Interviewer: What is the target, and where does the binder sit?

Designer: It is a bacterial DUF559 domain-containing protein, possibly just one domain of it. The site spans strands with exposed nonpolar side chains, neighbouring loops and a helical face rich in charged residues. All the structures and outcomes here are model predictions, untested by experiment.

Interviewer: The target sequence is: MRRLVRPSREEQLSQLRSQTPAGSFQRRLLDVLGEGGYRLPDAAGKLIEAPACAVDFFYAPNVCVFCEGPAQDQQMEAARDRELHMALVQRGYRVLVIRCDQDIRSQLAQYPEVFGLPEGR

The starting 70-residue minibinder is: QQQKLTEEEEAELYEKAKKIFRNVAYQILKNGGGKIKISEADLKFLEKSAKVYDNPYFQDQYDFVKRLQQ

This is the structural model for those sequences.
């Protein structure tokens, strides 16, 4: 049988962590998602080929999450990012940007349909 | 030893690779999917990253860029 065995949440988190660099804000975001009981991404570090784009986290069927910080705030870089993100949107993807220099949980709370709700109280 | 990076080094490698690939992606967007221009230094950096960092993300990026530079 060729069906994929569904990994446990712990196994999924471990696999995702192996696909993010230690010390990165991608890793920090992933750790908040895991520890807080949020929905985990379906992939980390996904390459979309049309339009060409490297996505930090992907939530099926169409949500592309980008982790960004001050280095991407230069005017030219920001303009290029906007054009690339618009190309994704035109192809039916949804684009979310999570900033490493802002509170992560506050940003996740804006998109509960993507990230879910934090672990209940 | 060759595969062991500090956390800071690993994060810097990842961010540099993202910057290089963003430039490639922008070229593809503007040229409608044609050939891209990438410096020899940037191509070698992506190749090195794919060899040093055991993560399919870097290998996929290198393979994709390699197909398009010609």
């Amino acid at each position: 049988m060729r069906r994929l065995v569904r990994p446990s949440r712990e196994e999924q988190l471990s696999q995702l962590r192996s696909q993010t660099p230690a010390g990165s804000f991608q890793r920090r975001l992933l750790d908040v998602l895991g520890e807080g009981g949020y929905r985990l991404p379906d992939a980390a570090g996904k390459l979309i080929e049309a339009p060409a784009c490297a996505v930090d986290f992907f939530y099926a069927p169409n949500v592309c999450v980008f982790c960004e910080g001050p280095a991407q705030d230069q005017q030219m870089e920001a303009a290029r990012d906007r054009e690339l993100h618009m190309a994704l949107v035109q192809r039916g993807y949804r684009v979310l940007v999570i900033r490493c220099d802002q509170d992560i949980r506050s940003q996740l709370a804006q998109y509960p349909e993507v990230f879910g709700l934090p672990e209940g109280r | 030893q060759q595969q062991k990076l500090t956390e800071e080094e690993e994060a810097e490698l990842y961010e540099k690779a993202k910057k290089i690939f963003r430039n490639v992606a922008y070229q593809i967007l503007k040229n409608g999917g044609g050939k891209i221009k990438i410096s020899e230094a940037d191509l070698k950096f992506l190749e090195k990253s794919a060899k040093v960092y055991d993560n399919p993300y870097f290998q996929d990026q290198y393979d994709f860029v390699k197909r398009l530079q010609q």

How do they meet?

Designer: The binder's first helix runs from the target loop around Pro21, across the strands bearing Leu47 and Ala54, to the target helix carrying Glu83 and Leu84. Its third helix lies against the strands too. Each step mutates the binder and is compared with the baseline, the best design so far.

Interviewer: We begin with p.Phe21Trp, in the first helix. What happens?

Designer: It is a much poorer predicted binder. Phe21 rests on the target's Leu47, Cys53 and Ala54. Tryptophan loses Cys53, and binder Ala11 parts from target Ser24, suggesting that the larger ring disturbs how the helix sits.

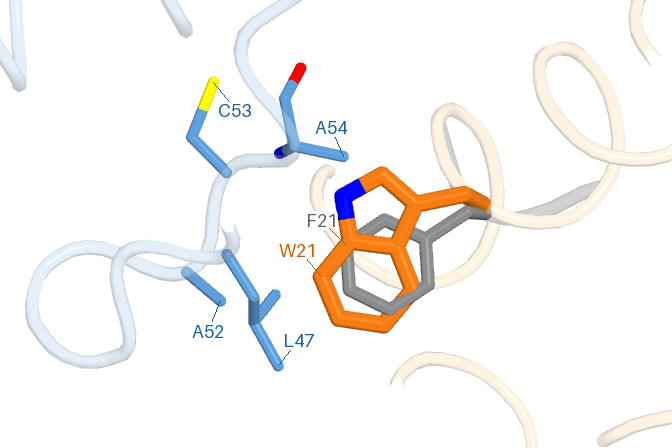
Close-up of p.Phe21Trp by target Leu47, Ala52, Cys53 and Ala54, with the old side chain gray, the new one orange and target residues blue. These views use one predicted model apiece and draw its polar contacts as dashes; the discussion ignores those that don't recur across predictions.

Interviewer: What about p.Gln61Leu, in the third helix?

Designer: That is predicted to be helpful, and it enters the baseline. Glutamine only grazes target Leu47 and Ala54, whereas leucine settles against Leu47. Binder Tyr57 also gains contact with target Lys46. A hydrocarbon side chain probably suits this nonpolar patch better than an amide does.

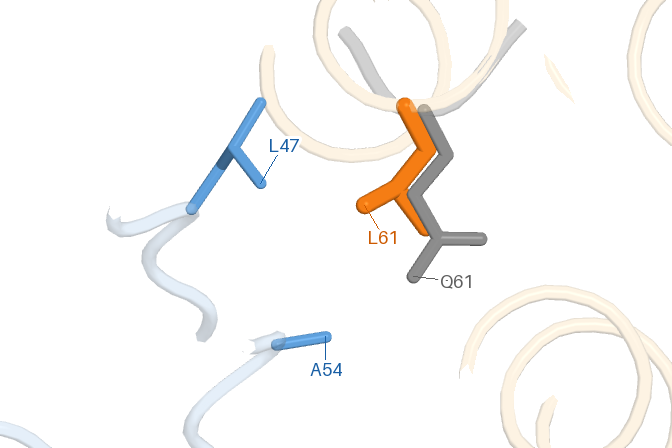
The mutation p.Gln61Leu beside target Leu47 and Ala54.

Interviewer: And p.Ala11Val/p.Tyr57Phe?

Designer: The pair is predicted to bind more tightly, so both are kept. Valine reaches target Gly23 as well as Ser24, which alanine already touches. Phe57 lies on target Gly45, Lys46 and Ala54, as tyrosine does, so the hydroxyl seems dispensable. Either mutation could account for the gain.

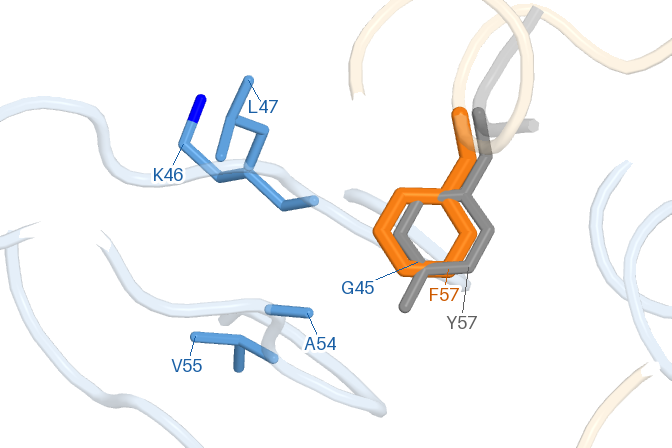
The p.Tyr57Phe site with target Gly45, Lys46, Leu47 and Ala54.

Interviewer: How does p.Phe21His/p.Phe57Asp fare?

Designer: It is predicted to bind far more weakly. His21 hydrogen-bonds to the backbone of target Ala54 but gives up Leu47 and Ala52, while Asp57 loses Ala54. Binder Arg22 also loses its salt bridge to target Glu77. The new hydrogen bond apparently cannot repay the lost nonpolar cover.

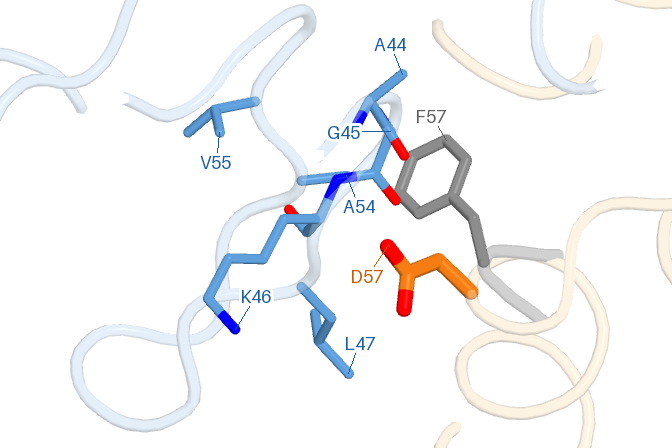
Here p.Phe57Asp is shown with target Gly45, Lys46, Leu47 and Ala54.

Interviewer: What does p.Tyr14His do?

Designer: It is predicted to be harmless, with no clear gain, so the baseline stays. The smaller ring still meets target Pro21 but no longer Gln26, and binder Glu15 loses its hydrogen bond to Gln26. Those links to Gln26 seem to matter little.

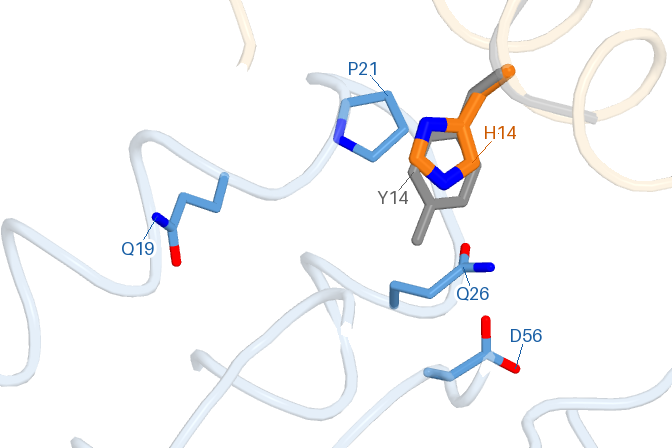
A view of p.Tyr14His among target Gln19, Pro21, Gln26 and Asp56.

Interviewer: Take p.Glu7Asn/p.Glu10Asp/p.Arg22Ser/p.Leu29Asp, all in the first helix.

Designer: Together they are predicted to be very harmful. Asn7 and Asp10 keep their hold at target Ala22. But Ser22 cannot replace arginine's salt bridges to target Glu77 and Asp81. And where Leu29 rests on target Glu83 and Leu84, aspartate brings a negative charge close to Glu83. Poor charge matching is a plausible cause, though no mutation is isolated.

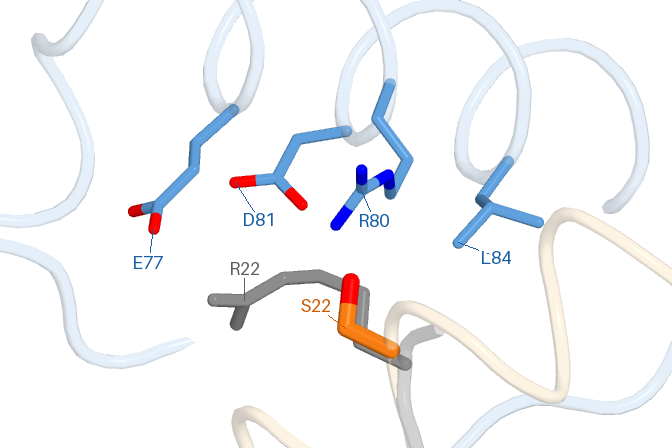
The mutation p.Arg22Ser opposite target Glu77, Arg80, Asp81 and Leu84.

Interviewer: What comes of p.Glu7Val/p.Glu10Trp/p.Tyr14Phe/p.Asp60Ala?

Designer: A poorer predicted binder. Glu10's hydrogen bond to the backbone of target Ala22 disappears, and tryptophan merely brushes Pro21. Phe14 keeps target Pro21 but loses Gln26, while Val7 and Ala60 retain their partners, target Ala22 and Leu47. The added hydrophobicity buys no new packing, which may explain the result.

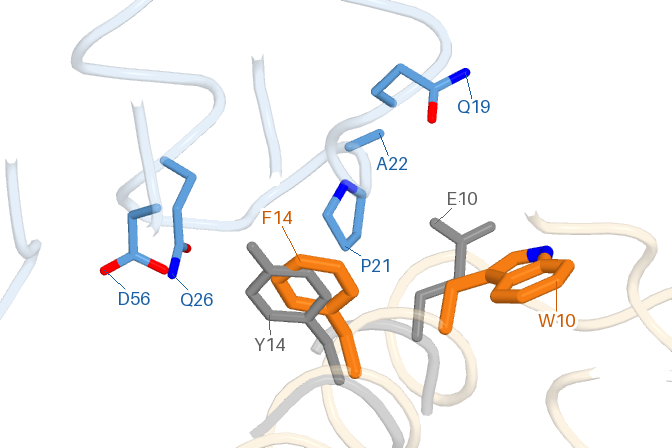
Both p.Tyr14Phe and p.Glu10Trp near target Pro21, Ala22 and Gln26.

Interviewer: And p.Phe21Tyr/p.Arg22Lys/p.Tyr26Phe/p.Asp60Trp?

Designer: This variant is predicted to bind much more weakly, which its contacts do not readily explain. Tyr21 keeps phenylalanine's partners and adds hydrogen bonds to the backbone of target Ile48 and Cys53. Lys22 preserves the salt bridges, and Trp60 stays on target Leu47. Phe26 does lose tyrosine's hydrogen bond to target Glu83, and binder Ala25 and Phe57 slip off target Leu84 and Lys46, respectively.

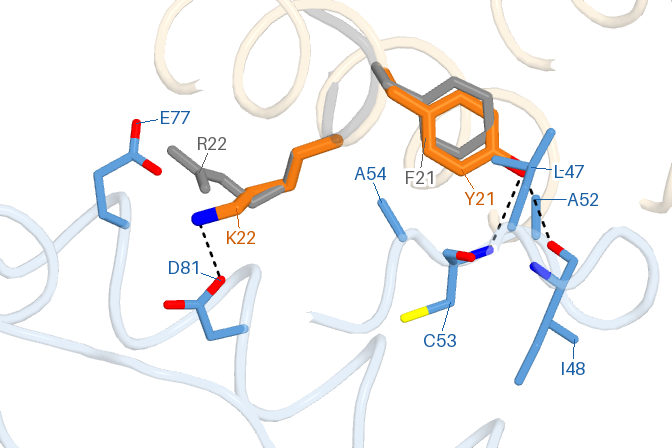
The mutations p.Phe21Tyr and p.Arg22Lys with target Leu47, Ile48, Cys53, Glu77 and Asp81.

Interviewer: How about p.Phe21Tyr/p.Phe57Glu?

Designer: That pair is a far poorer predicted binder. This time Tyr21 finds no stable contact. Glu57 hydrogen-bonds to the backbone of target Leu47 but loses Ala54. Binder Asp60 and Phe64 also leave Leu47, and binder Arg67's salt bridge to target Glu49 breaks. Polar groups over the strands seem to unsettle the surrounding interface.

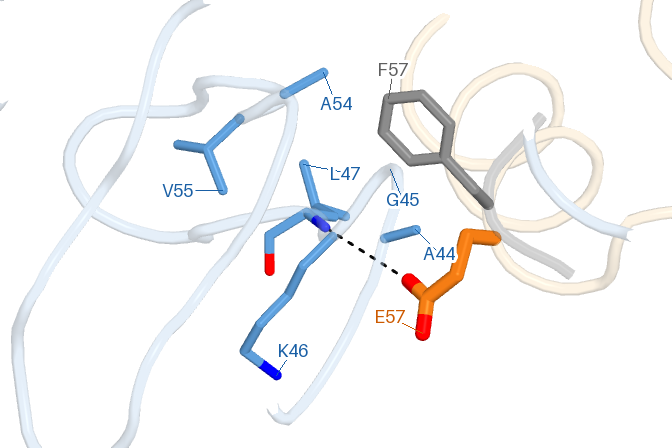
A close view of p.Phe57Glu against target Gly45, Lys46, Leu47 and Ala54.

Interviewer: What does p.Arg67Ile do, near the binder's C-terminus?

Designer: Predicted binding is essentially unchanged, and the baseline keeps arginine. Isoleucine loses the salt bridge to target Glu49 and makes no lasting contact of its own. That bridge probably contributes little, as is common for charge pairs exposed to water.

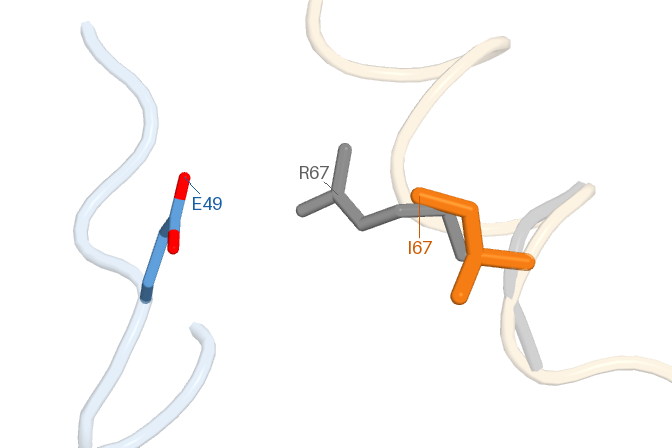
The p.Arg67Ile site beside target Glu49.

Interviewer: What happens with p.Phe21Val/p.Phe57Ile?

Designer: It is predicted to be harmless, though no improvement, so it is not kept. Val21 hardly reaches target Ala54, and Ile57 moves from the strands to target Gln19, Thr20 and Pro21. Binder Leu29 and Phe64 pick up target Ala87 and Ile48, respectively. A shifted pose may be compensating, so the phenylalanines are not the only workable arrangement.

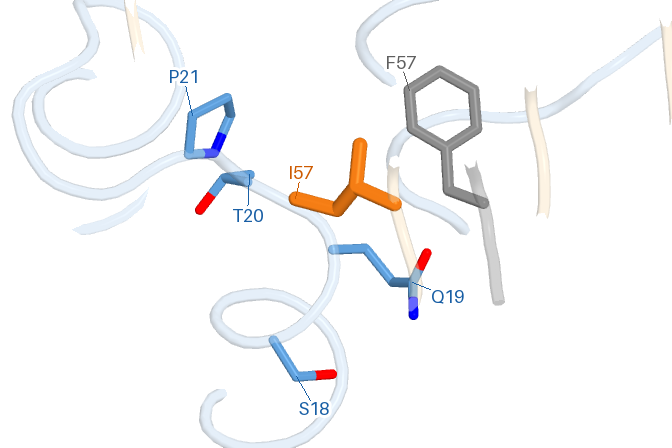
The mutation p.Phe57Ile by target Gln19, Thr20 and Pro21, with the old binder laid onto the new pose.

Interviewer: And p.Lys18Phe?

Designer: It is neither a better nor a poorer predicted binder, and lysine stays. The salt bridge to target Asp56 gives way to ring packing on Ala54, Val55 and Asp56. Binder Glu10 and Glu15 also lose their hydrogen bonds to the target. The new packing may roughly offset these polar losses.

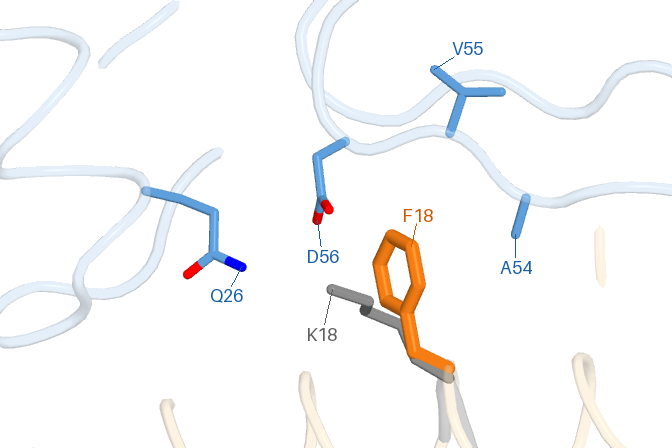
Shown is p.Lys18Phe with target Gln26, Ala54, Val55 and Asp56.

Interviewer: What about p.Lys4Asn/p.Asp54Asn/p.Asn55Ser/p.Phe58Met?

Designer: This is a better predicted binder, and all four join the baseline. The contacts do not show why. Binder positions 4, 54 and 58 have no consistent target partner before or after. Ser55 only skims target Gln19, where asparagine packs against it, and binder Tyr14 loses target Gln26. The benefit might lie in the binder's own shape.

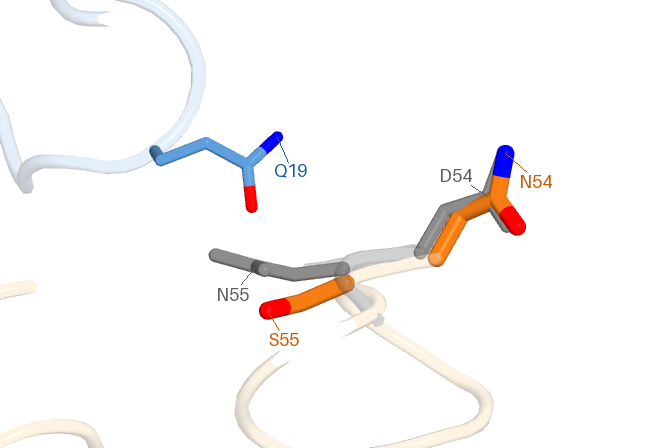
The binder's p.Asn55Ser and p.Asp54Asn, drawn with target Gln19.

Interviewer: How does p.Gln1Ser/p.Val52Asn fare?

Designer: It is predicted to bind about as tightly as the baseline, which stands. These positions, at the binder's N-terminus and in its second helix, make no steady contact with the target in either form.

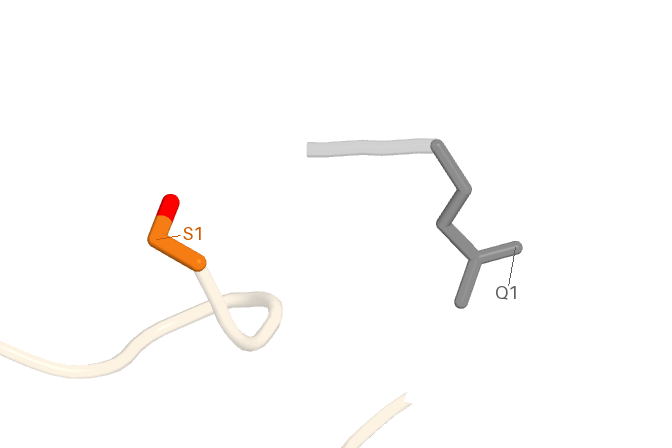
The mutation p.Gln1Ser, with the old binder laid onto the new pose and no target residue near enough to draw.

Interviewer: Consider p.Tyr14Ser/p.Glu15Ser/p.Pro56Gln/p.Phe64His.

Designer: The set is predicted to be harmful. Ser14 still touches target Pro21, but Ser15 drops the hydrogen bond to Gln26, and Gln56 loses proline's faint contact with Gln19. His64 keeps target Leu47 and Glu49 while losing Ala52, and binder Arg67's salt bridge goes. Since the Gln26 bond and that bridge seem expendable in earlier steps, thinner nonpolar packing is a reasonable suspect.

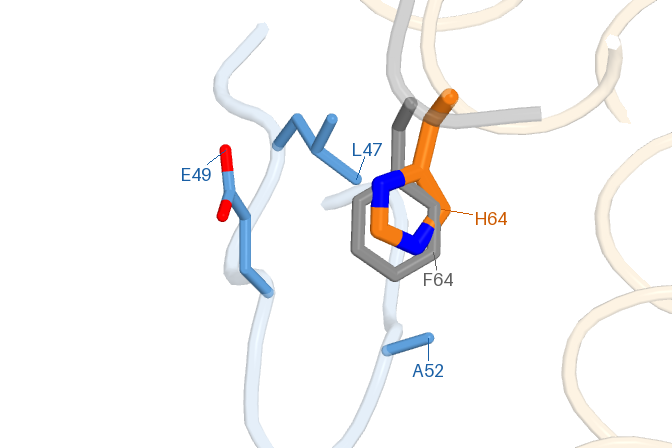
A view of p.Phe64His with target Leu47, Glu49 and Ala52.

Interviewer: And p.Tyr14Glu/p.Lys18Leu/p.Ile28Leu/p.Leu29Glu?

Designer: They are predicted to be strongly harmful. No reliable pose emerges, so the new contacts cannot be read. In the baseline, Tyr14 meets target Pro21, Lys18 pairs with Asp56, Ile28 grazes Ala52, and Leu29 lies on Glu83 and Leu84. Adding glutamates and removing a lysine could cause repulsion from the target's acidic residues, echoing aspartate at binder position 29.

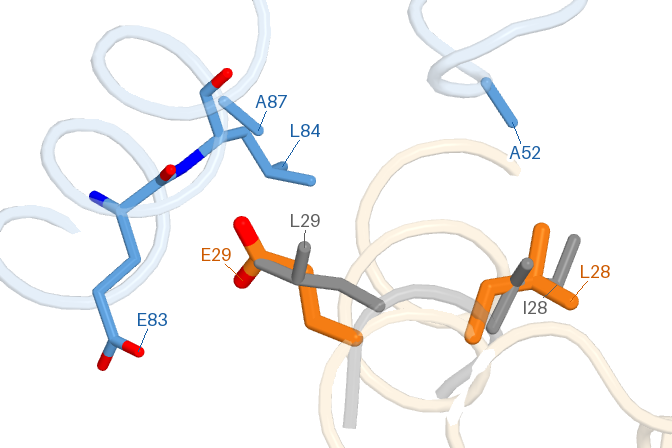
The mutations p.Leu29Glu and p.Ile28Leu by target Ala52, Glu83, Leu84 and Ala87, with the variant laid onto the earlier design's pose.

Interviewer: Which design comes out best overall?

Designer: The one carrying p.Lys4Asn/p.Ala11Val/p.Asp54Asn/p.Asn55Ser/p.Tyr57Phe/p.Phe58Met/p.Gln61Leu. It is a far better predicted binder than the start, with a confidently modelled interface.

Its sequence is: QQQNLTEEEEVELYEKAKKIFRNVAYQILKNGGGKIKISEADLKFLEKSAKVYNSPFMQDLYDFVKRLQQ

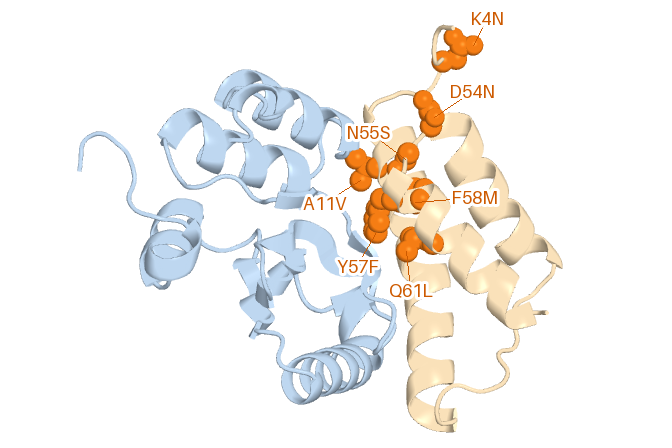
The whole final complex, with the target pale blue, the binder pale orange and side chains that differ from the start as orange spheres.

Interviewer: So what does this target want from a binder?

Designer: The predictions favor nonpolar cover over the target's Leu47, Ala52 and Ala54, supplied by binder Phe21, Phe57, Leu61 and Phe64. Leu61 is the one gain traced to a single mutation. At the target's helix, they favor binder Arg22 facing Asp81, Tyr26 and Lys30 facing Glu83, and Leu29 on Leu84, although none is varied alone. Binder Val11 fits against the target's Gly23 and Ser24. Binder positions 14, 18 and 67 have some latitude, accepting histidine, phenylalanine and isoleucine, respectively.

The predictions argue against tryptophan at binder position 21 and, on evidence from combined mutations, against polar rings there and acidic side chains at 29 or 57. In these models, extra backbone hydrogen bonds do not make up for lost nonpolar packing over the target's strands.